Researcher: A phenylalanine beside a proline marks this site on a bacterial thioredoxin family protein, and the binder is an 87-residue miniprotein.

The target sequence is MKKKLFLFALSLVASSAFAAVQNGEEAPDFTLMDTDGEEVSLSDFDGQYVVLEWLNHGCPFVKAHYNSGNMQSLQEEYTDQDVVWLSIVSSAPGKQGHDTAEGHQKTAKEKGSNATAILMDESGEVGQMYGAKTTPHMFIIDPEGVLIYQGGIDDSPRGDPAEANNYVSAALDASMAGEKVEQASTRPYGCSVKY

The starting binder is DNKDYEGFSKDMFEDVNYKIVDTIEEDGKEFIVIRIPKKAFEEKVKEMFGDEDATVEDFFKRFKNYFLEGKIEGDYVYLAVLKEKFQ

This is the structural model for those sequences.
Amino acid sequence: MKKKLFLFALSLVASSAFAAVQNGEEAPDFTLMDTDGEEVSLSDFDGQYVVLEWLNHGCPFVKAHYNSGNMQSLQEEYTDQDVVWLSIVSSAPGKQGHDTAEGHQKTAKEKGSNATAILMDESGEVGQMYGAKTTPHMFIIDPEGVLIYQGGIDDSPRGDPAEANNYVSAALDASMAGEKVEQASTRPYGCSVKY
Amino acid sequence: DNKDYEGFSKDMFEDVNYKIVDTIEEDGKEFIVIRIPKKAFEEKVKEMFGDEDATVEDFFKRFKNYFLEGKIEGDYVYLAVLKEKFQ
Repeated sequence: MKKKLFLFALSLVASSAFAAVQNGEEAPDFTLMDTDGEEVSLSDFDGQYVVLEWLNHGCPFVKAHYNSGNMQSLQEEYTDQDVVWLSIVSSAPGKQGHDTAEGHQKTAKEKGSNATAILMDESGEVGQMYGAKTTPHMFIIDPEGVLIYQGGIDDSPRGDPAEANNYVSAALDASMAGEKVEQASTRPYGCSVKY
Repeated sequence: DNKDYEGFSKDMFEDVNYKIVDTIEEDGKEFIVIRIPKKAFEEKVKEMFGDEDATVEDFFKRFKNYFLEGKIEGDYVYLAVLKEKFQ
């Protein structure tokens, strides 16, 4: 008497293609339009450190960093060292933080942003691919394209940015010195990304 | 003054199922009073700060310049926010 084998087919969920990024692995490539109407890909910057800053200027947490000058100083310090700084807007049309390319240029100038470029992720696909949850949410990619940091900007969500231990500068300084990044993952804080 | 009422908008609070329960005029501006379930707002504050120990009072202190007035009464949190940002 032959027993019938029941094969249980487990459907793989396509949403697994949006799994969070892994430190120590190659950062997922992407292409987005910048505010000048140019396509920008992460792979354009092979050989450089890249910082990804998830941005919404309507968010009070983001405002704290820009109003204090902390974000602009951080951007200037590291872009002066050939770090590429990409501010990414993943706010959906009609949501806080969404704007035209020209509107983003005007706001970046008014805020004194020192970012290399402002990228528009209107579909939210890049934000979801990286697992961006808050503004700000920070990611650092080394010159080999490896993700070396993801998380919050600093350890002080309730406090003064000027008195905080900044995780972005700590990670960049350690990696550039050939040292291990001690805090490679932290819990982000801020407003929810407005997908 | 240091007020930045524009920092709070409908999009920031849509996940806590708030209700509009009053309107206040102050200094030529219209504010609405939103009523938020306290337990839902407590969880939102923890997520916003990335901190399981964060409280609604921590939120009030951190964001005092973004709303006119805030209080906890019973099972609800009340915030007076700029009306035009919640249209």

How do they meet?

Modeller: All structures and binding effects here are computed predictions, not laboratory measurements. The target's Pro60 and Phe61 form a hydrophobic patch, covered by the binder's Phe8, Met12, Met48, Phe49, Phe63 and Tyr66. Around it, acidic binder residues pair with the target's Lys63, Lys95, Arg158 and Arg187.

Researcher: Ala40, in the binder's first helix, has no lasting target contact. Should I prioritize A40S?

Modeller: No particular reason; predicted binding is about the same. Serine doesn't engage the target either, and the starting design remains the current lead.

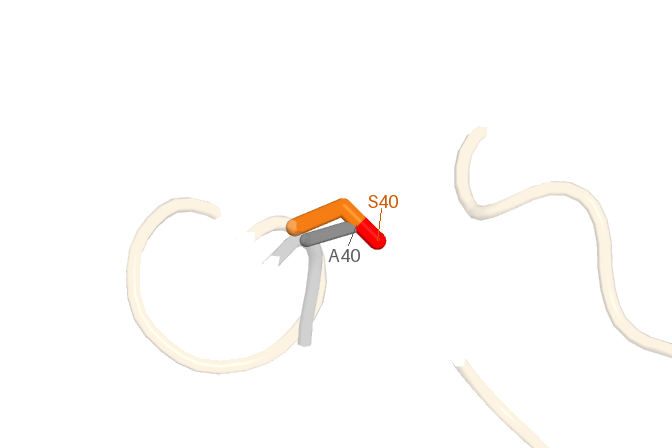
A40S, with the old side chain gray and the new one orange; target residues, otherwise blue, are too distant to draw. Here and below, any dashes link polar atoms that lie close in one sampled model; a bond that most other predictions lack is treated as absent in the text.

Researcher: In the binder's loops, Asp4 pairs with target Lys63, Asp11 touches target Lys95, Gln96 and Lys194, and Ala54 grazes target Arg158. Can I order D4N/D11S/A54R without worrying about losing binding?

Modeller: No, binding is predicted to drop. Ser11 touches Gln96 and Lys194, but Asn4 and Arg54 hold nothing, and the binder's Asp51 and Asp58 lose their salt bridges to Arg158. The added arginine may repel Arg158, though no edit is isolated.

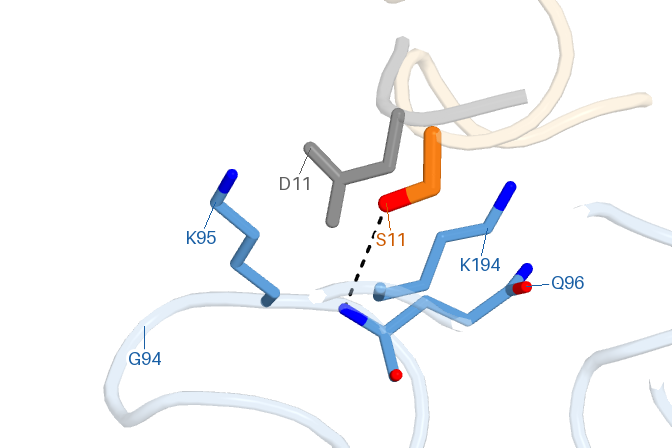
D11S beside target Lys95, Gln96 and Lys194.

Researcher: Lys19, Ile32 and Gly70 lie on binder strands, off the interface. Would K19E/I32L/G70A bind any differently from the current lead?

Modeller: Yes, more strongly in the prediction, so all three carry forward. None touches the target. Binder Glu6 replaces Asp4 as the partner of target Lys63, and binder Met12 reaches target Cys191. The benefit may come indirectly through the fold.

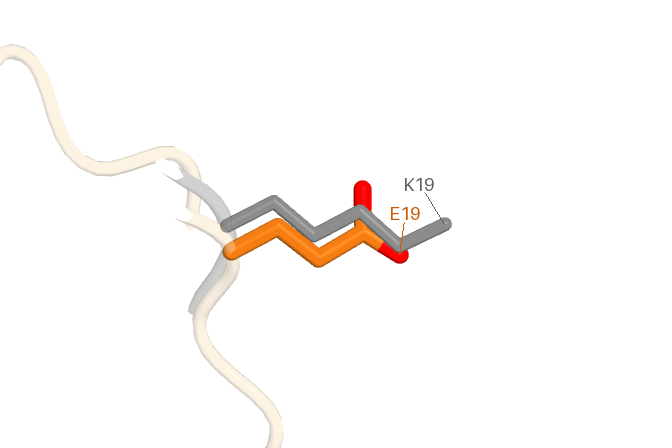
K19E, with no target residue near enough to draw.

Researcher: Phe49, in the first helix, rests against target Phe61, Pro157 and Arg158. How does F49L look for binding?

Modeller: Poor; modelled binding deteriorates. Leucine keeps only Phe61 of those three. It is still hydrophobic, but apparently lacks the ring's reach and flat face for spanning to Pro157 and Arg158.

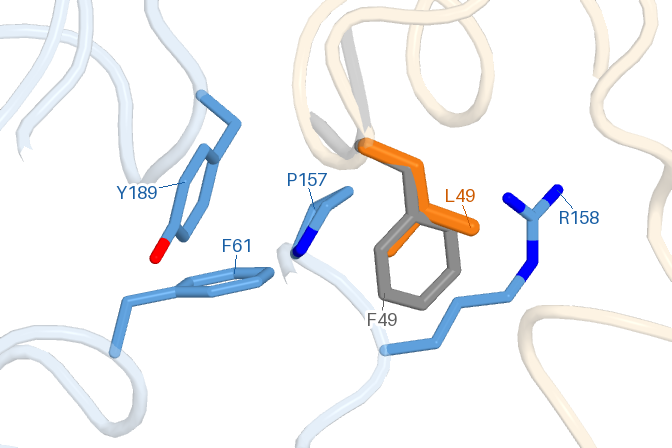
F49L among target Phe61, Pro157, Arg158 and Tyr189.

Researcher: The binder's loop residue Gly50 skims target Arg187, Pro188 and Tyr189, while Tyr66, in its second helix, covers target Pro60. Should I prioritize G50E/Y66L?

Modeller: No, predicted binding falls sharply. Glu50 lies against Tyr189 and forms a salt bridge with Arg187, but binder Glu52 loses its own bridge there. Leu66 touches target Pro60 and Lys63. Losing glycine's flexibility or tyrosine's broad ring could outweigh the new contacts.

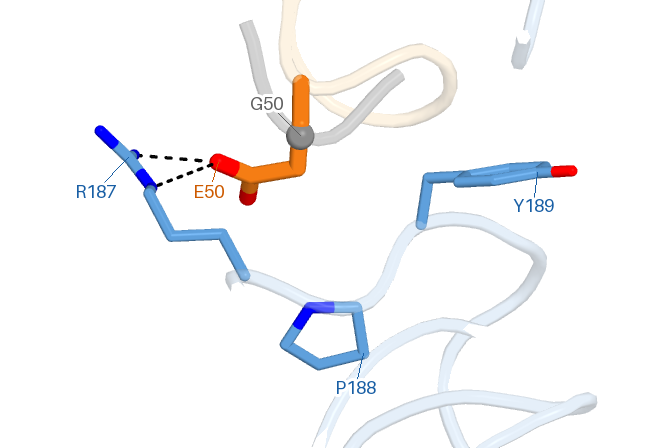
G50E beside target Arg187, Pro188 and Tyr189.

Researcher: In a binder loop, Glu14 pairs with target Lys95 and Asp15 brushes target Ser192. Binder Phe49 still spans Phe61, Pro157 and Arg158. Can I safely order E14R/D15T/F49W?

Modeller: No, expected binding drops steeply, and the binder has no reliable placement. Arginine near target lysines and an oversized tryptophan are both plausible causes.

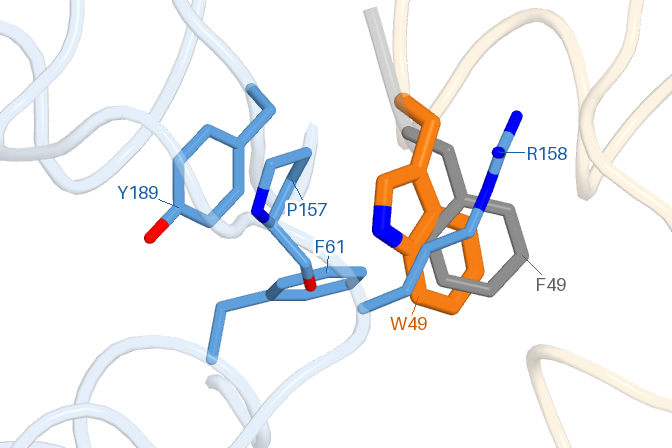
F49W with target Phe61, Pro157, Arg158 and Tyr189.

Researcher: The binder's Asp11 now touches and hydrogen-bonds to target Gln96 and Lys194. Would D11S alone bind any differently?

Modeller: Yes, it is predicted to bind more strongly and becomes the current lead. Ser11 stays against Gln96 and keeps its backbone hydrogen bond to Lys194, while binder Ser9 gains one to Gln96. The smaller residue may let the loop settle, despite lost salt bridges to target Lys63 and Lys95. The earlier loss with D11S therefore probably reflects its companion edits or the different background.

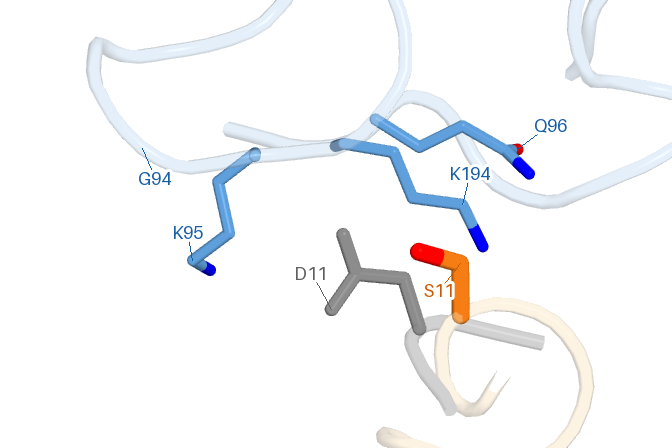
D11S with target Gly94, Lys95, Gln96 and Lys194.

Researcher: Binder Phe49 sits on Phe61, Pro157 and Arg158, Gly50 skims the target's Arg187 loop, and Ala54 grazes Arg158. How does F49E/G50A/A54G look?

Modeller: Very poor; computed binding deteriorates greatly, with no trustworthy arrangement to read contacts from. Putting a charge against the hydrophobic patch is probably costly, though the loop edits may contribute.

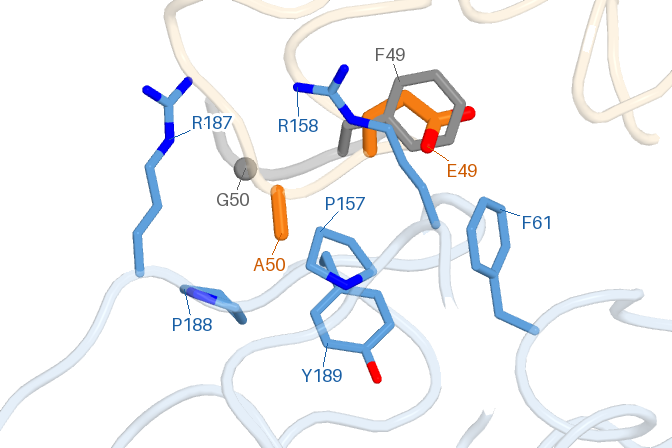
F49E/G50A overlaid on the earlier design's pose, near target Phe61, Pro157, Arg158 and Arg187.

Researcher: In the binder's helices, Glu47 pairs with target Arg187, Phe49 holds its three partners, and Arg62 lightly touches target Pro60, Ala64, Pro157 and Arg158. Should I prioritize E47D/F49L/R62F?

Modeller: No, predicted binding falls a long way. Asp47 keeps the salt bridge, while Leu49 and Phe62 each contact only target Phe61. Leucine again gives up Pro157 and Arg158, and the new ring apparently cannot compensate.

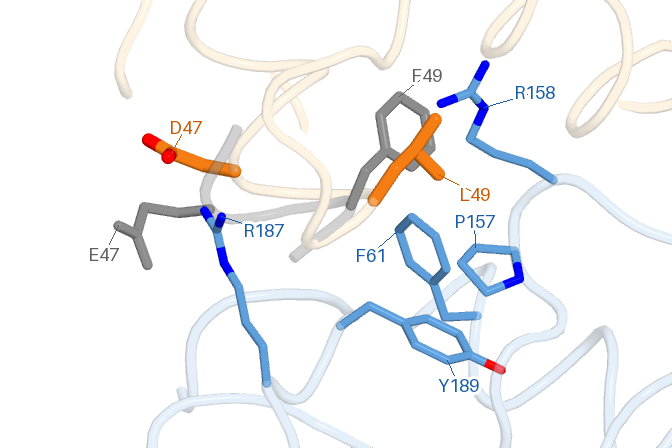
E47D/F49L near target Phe61, Pro157, Arg158 and Arg187.

Researcher: Neither Lys44, in the binder's first helix, nor Phe67, in a loop, keeps contact with the target. Can I order K44F/F67L without risking binding?

Modeller: Yes, binding is expected to improve, and both join the current lead. Neither new residue engages the target, but binder Glu14 now lies against target Lys194, and binder Arg62 hydrogen-bonds to Pro60's backbone. That suggests a subtle repositioning, from either edit or both.

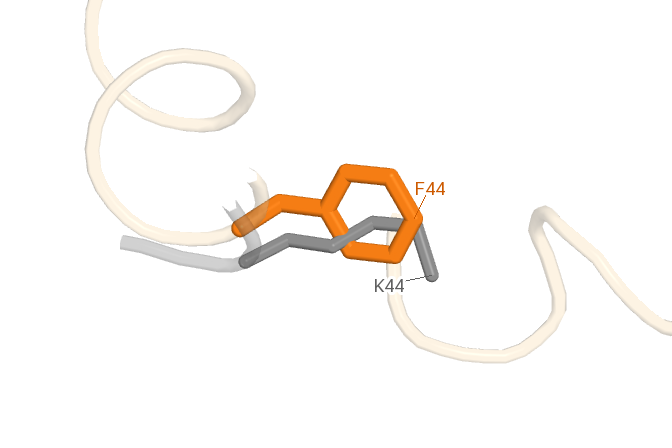
K44F, with no target residue within drawing range.

Researcher: Alongside that Arg62 bond and Phe49's packing, binder Asp15 now hydrogen-bonds to target Ser192. Would D15Q/F49R/R62V bind any differently?

Modeller: Yes, far more weakly by prediction, and its position is uncertain. Arginine at 49 would put a positive charge beside target Arg158, and valine cannot make Arg62's side-chain hydrogen bond; either might matter.

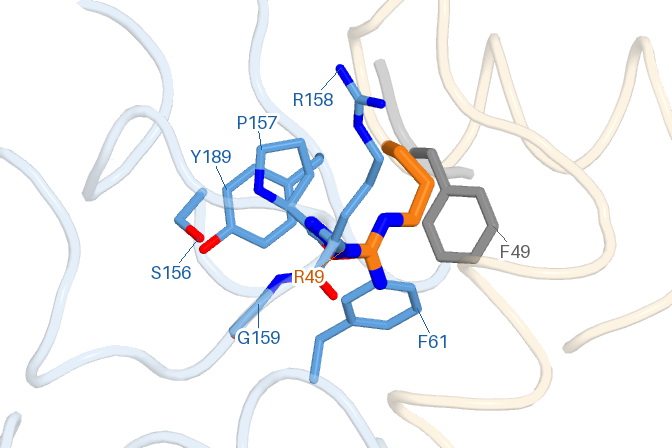
F49R near target Phe61, Pro157, Arg158 and Tyr189.

Researcher: Binder Gly50 borders the target's Arg187 loop, Glu52 pairs with that arginine, and Phe63, in the second helix, covers Pro60 and Phe61. How does G50I/E52W/F63S look?

Modeller: Very poor; modelled binding is much weaker, with no dependable pose. The variant removes a central ring and an acid while adding bulk to the loop, so the causes can't be separated.

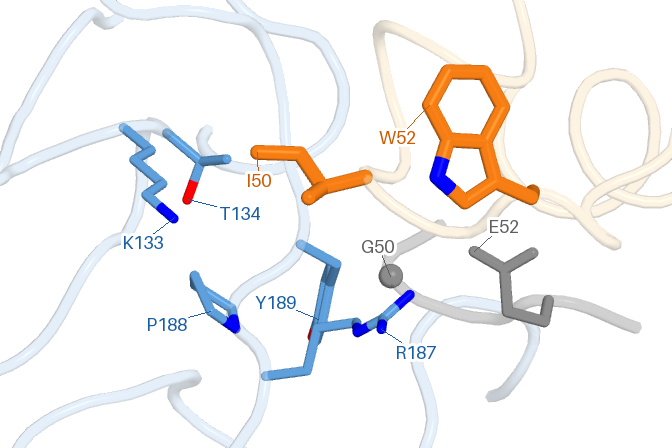
G50I/E52W beside target Arg187, Pro188 and Tyr189.

Researcher: In the binder's loops, Met12 rests on target Pro60, while Gly50 and Ala54 just reach target Arg187 and Arg158, respectively. Should I prioritize M12F/G50R/A54E?

Modeller: No, computed binding falls heavily. Phe12 touches target Pro60 and Cys191, Arg50 lies against Arg187 and Pro188, and Glu54 hardly reaches Arg158. Binder Glu47 loses its bridge to Arg187, perhaps because Arg50 intrudes, and the binder's Glu14 and Asp15 lose their contacts too.

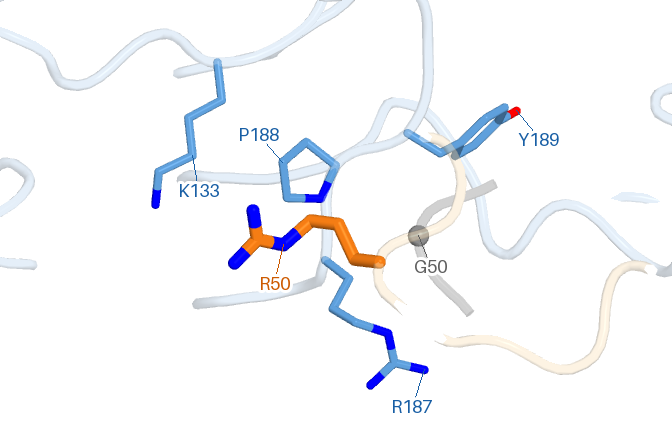
G50R with target Lys133, Arg187, Pro188 and Tyr189.

Researcher: The binder's loop residue Asp51 pairs with target Arg158, and Arg62 bonds to Pro60's backbone. Can I order D51Q/R62D without worry?

Modeller: No, expect a large drop in binding. Gln51 touches Pro157 and Asp62 touches Arg158, but neither polar interaction survives, and binder Met12 leaves Pro60. Simple packing seems a poor substitute here.

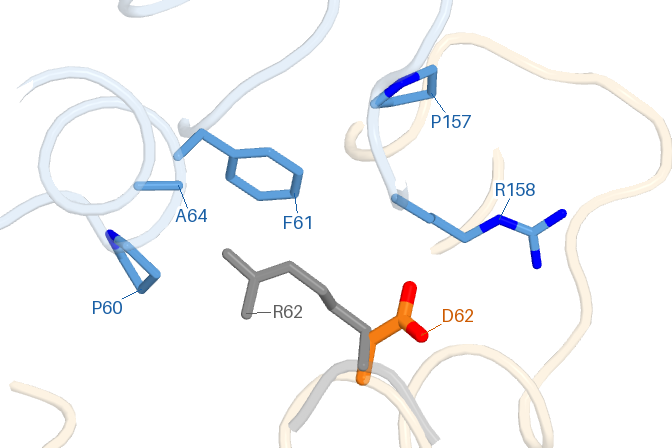
R62D among target Pro60, Phe61, Pro157 and Arg158.

Researcher: Binder Glu14 lies against target Lys194, and Tyr66 against Pro60. Would E14R/Y66L bind any differently?

Modeller: Yes, predicted binding is far weaker, without a convincing placement. Charge reversal near the lysine or thinner coverage of the proline could be responsible.

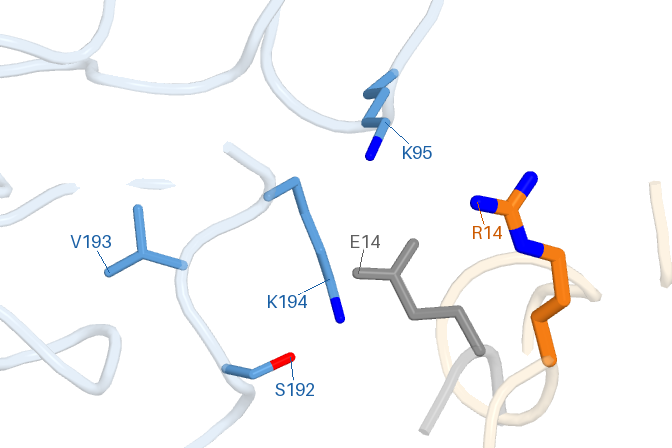
E14R overlaid on the earlier design's pose, near target Lys95, Ser192 and Lys194.

Researcher: How does E14F look, changing only that neighbour of Lys194?

Modeller: Very poor; modelled binding deteriorates sharply. Phe14 only grazes target Ser192 and Lys194. This single edit shows that the position matters. Glutamate probably suits the positive surroundings even without a steady salt bridge, which also fits the arginine variants.

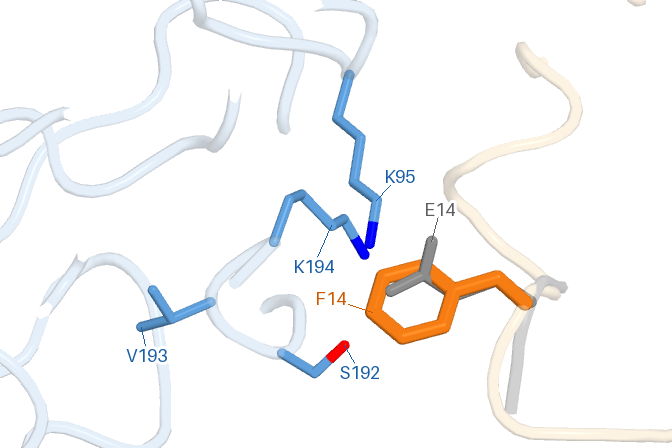
E14F beside target Lys95, Ser192, Val193 and Lys194.

Researcher: The binder's Glu47 and Glu52 both form salt bridges with target Arg187. Should I prioritize E47Y/E52W?

Modeller: No, predicted binding falls greatly. Tyr47 scarcely meets target Lys133 and Pro188, and Trp52 leans on Arg187. Aromatic contact apparently cannot replace the paired charges.

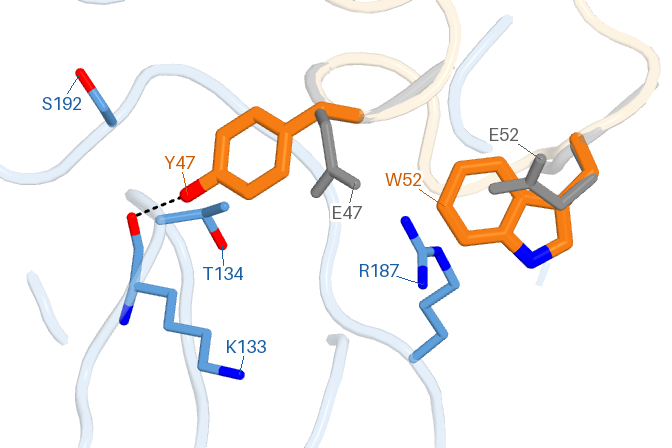
E47Y/E52W near target Lys133, Thr134, Arg187 and Ser192.

Researcher: Met48, in the first helix, touches target Phe61 and shares a backbone hydrogen bond with target Gly190, while binder Gly50 skims Arg187 to Tyr189. Can I safely order M48W/G50E?

Modeller: No, binding is expected to drop severely, and no pose is reliable. The larger side chains may crowd a place where the two backbones come close.

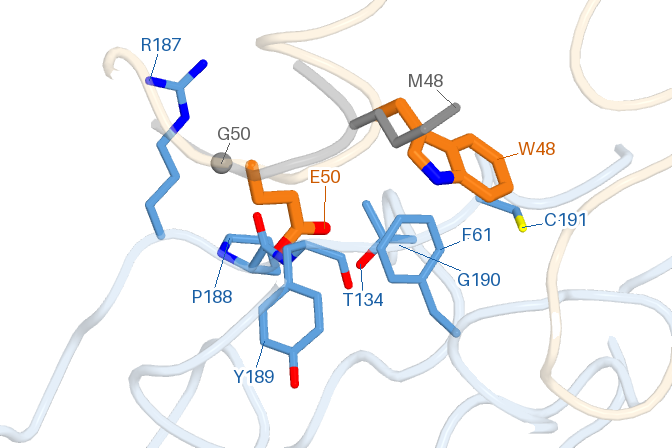
M48W/G50E overlaid on the earlier design's pose, near target Phe61, Arg187, Tyr189 and Gly190.

Researcher: Which design comes out best?

Modeller: The one carrying D11S/K19E/I32L/K44F/F67L/G70A, predicted to bind far better than the start, with a confidently modelled interface.

Its sequence is DNKDYEGFSKSMFEDVNYEIVDTIEEDGKEFLVIRIPKKAFEEFVKEMFGDEDATVEDFFKRFKNYLLEAKIEGDYVYLAVLKEKFQ

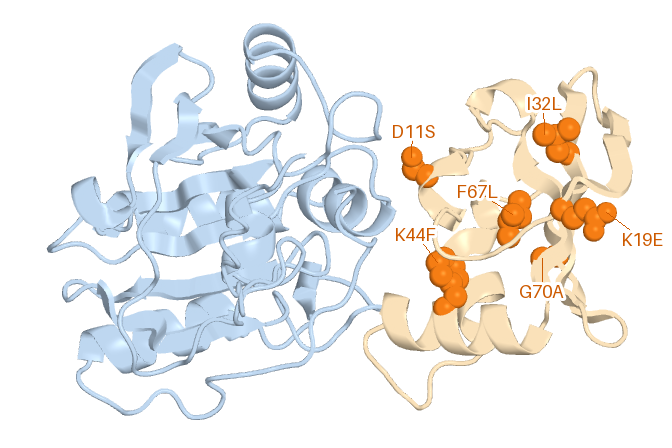
The final complex, with the target pale blue, the binder pale orange and side chains differing from the start as orange spheres.

Researcher: What does this target want from a binder?

Modeller: The predictions favor a hydrophobic centre with a largely acidic rim. The binder's Met12, Met48, Phe49, Phe63 and Tyr66 cover target Pro60 and Phe61. The clearest preference there is phenylalanine at 49, which also reaches Pro157 and Arg158.

On the rim, they favor binder Glu47 and Glu52 facing target Arg187, Asp51 and Asp58 facing Arg158, and Glu14 beside Lys194. A small serine suits position 11, and hydrogen bonds link binder Ser9, Asp15 and Arg62 to target Gln96, Ser192 and Pro60. The other gains come from grouped edits outside the interface.

They disfavor replacing Phe49, trading those rim acids for aromatic or positive side chains, and adding a side chain at Gly50. Among these positions, only 14 and 49 are changed alone, so the other warnings rest on combined edits and are less certain.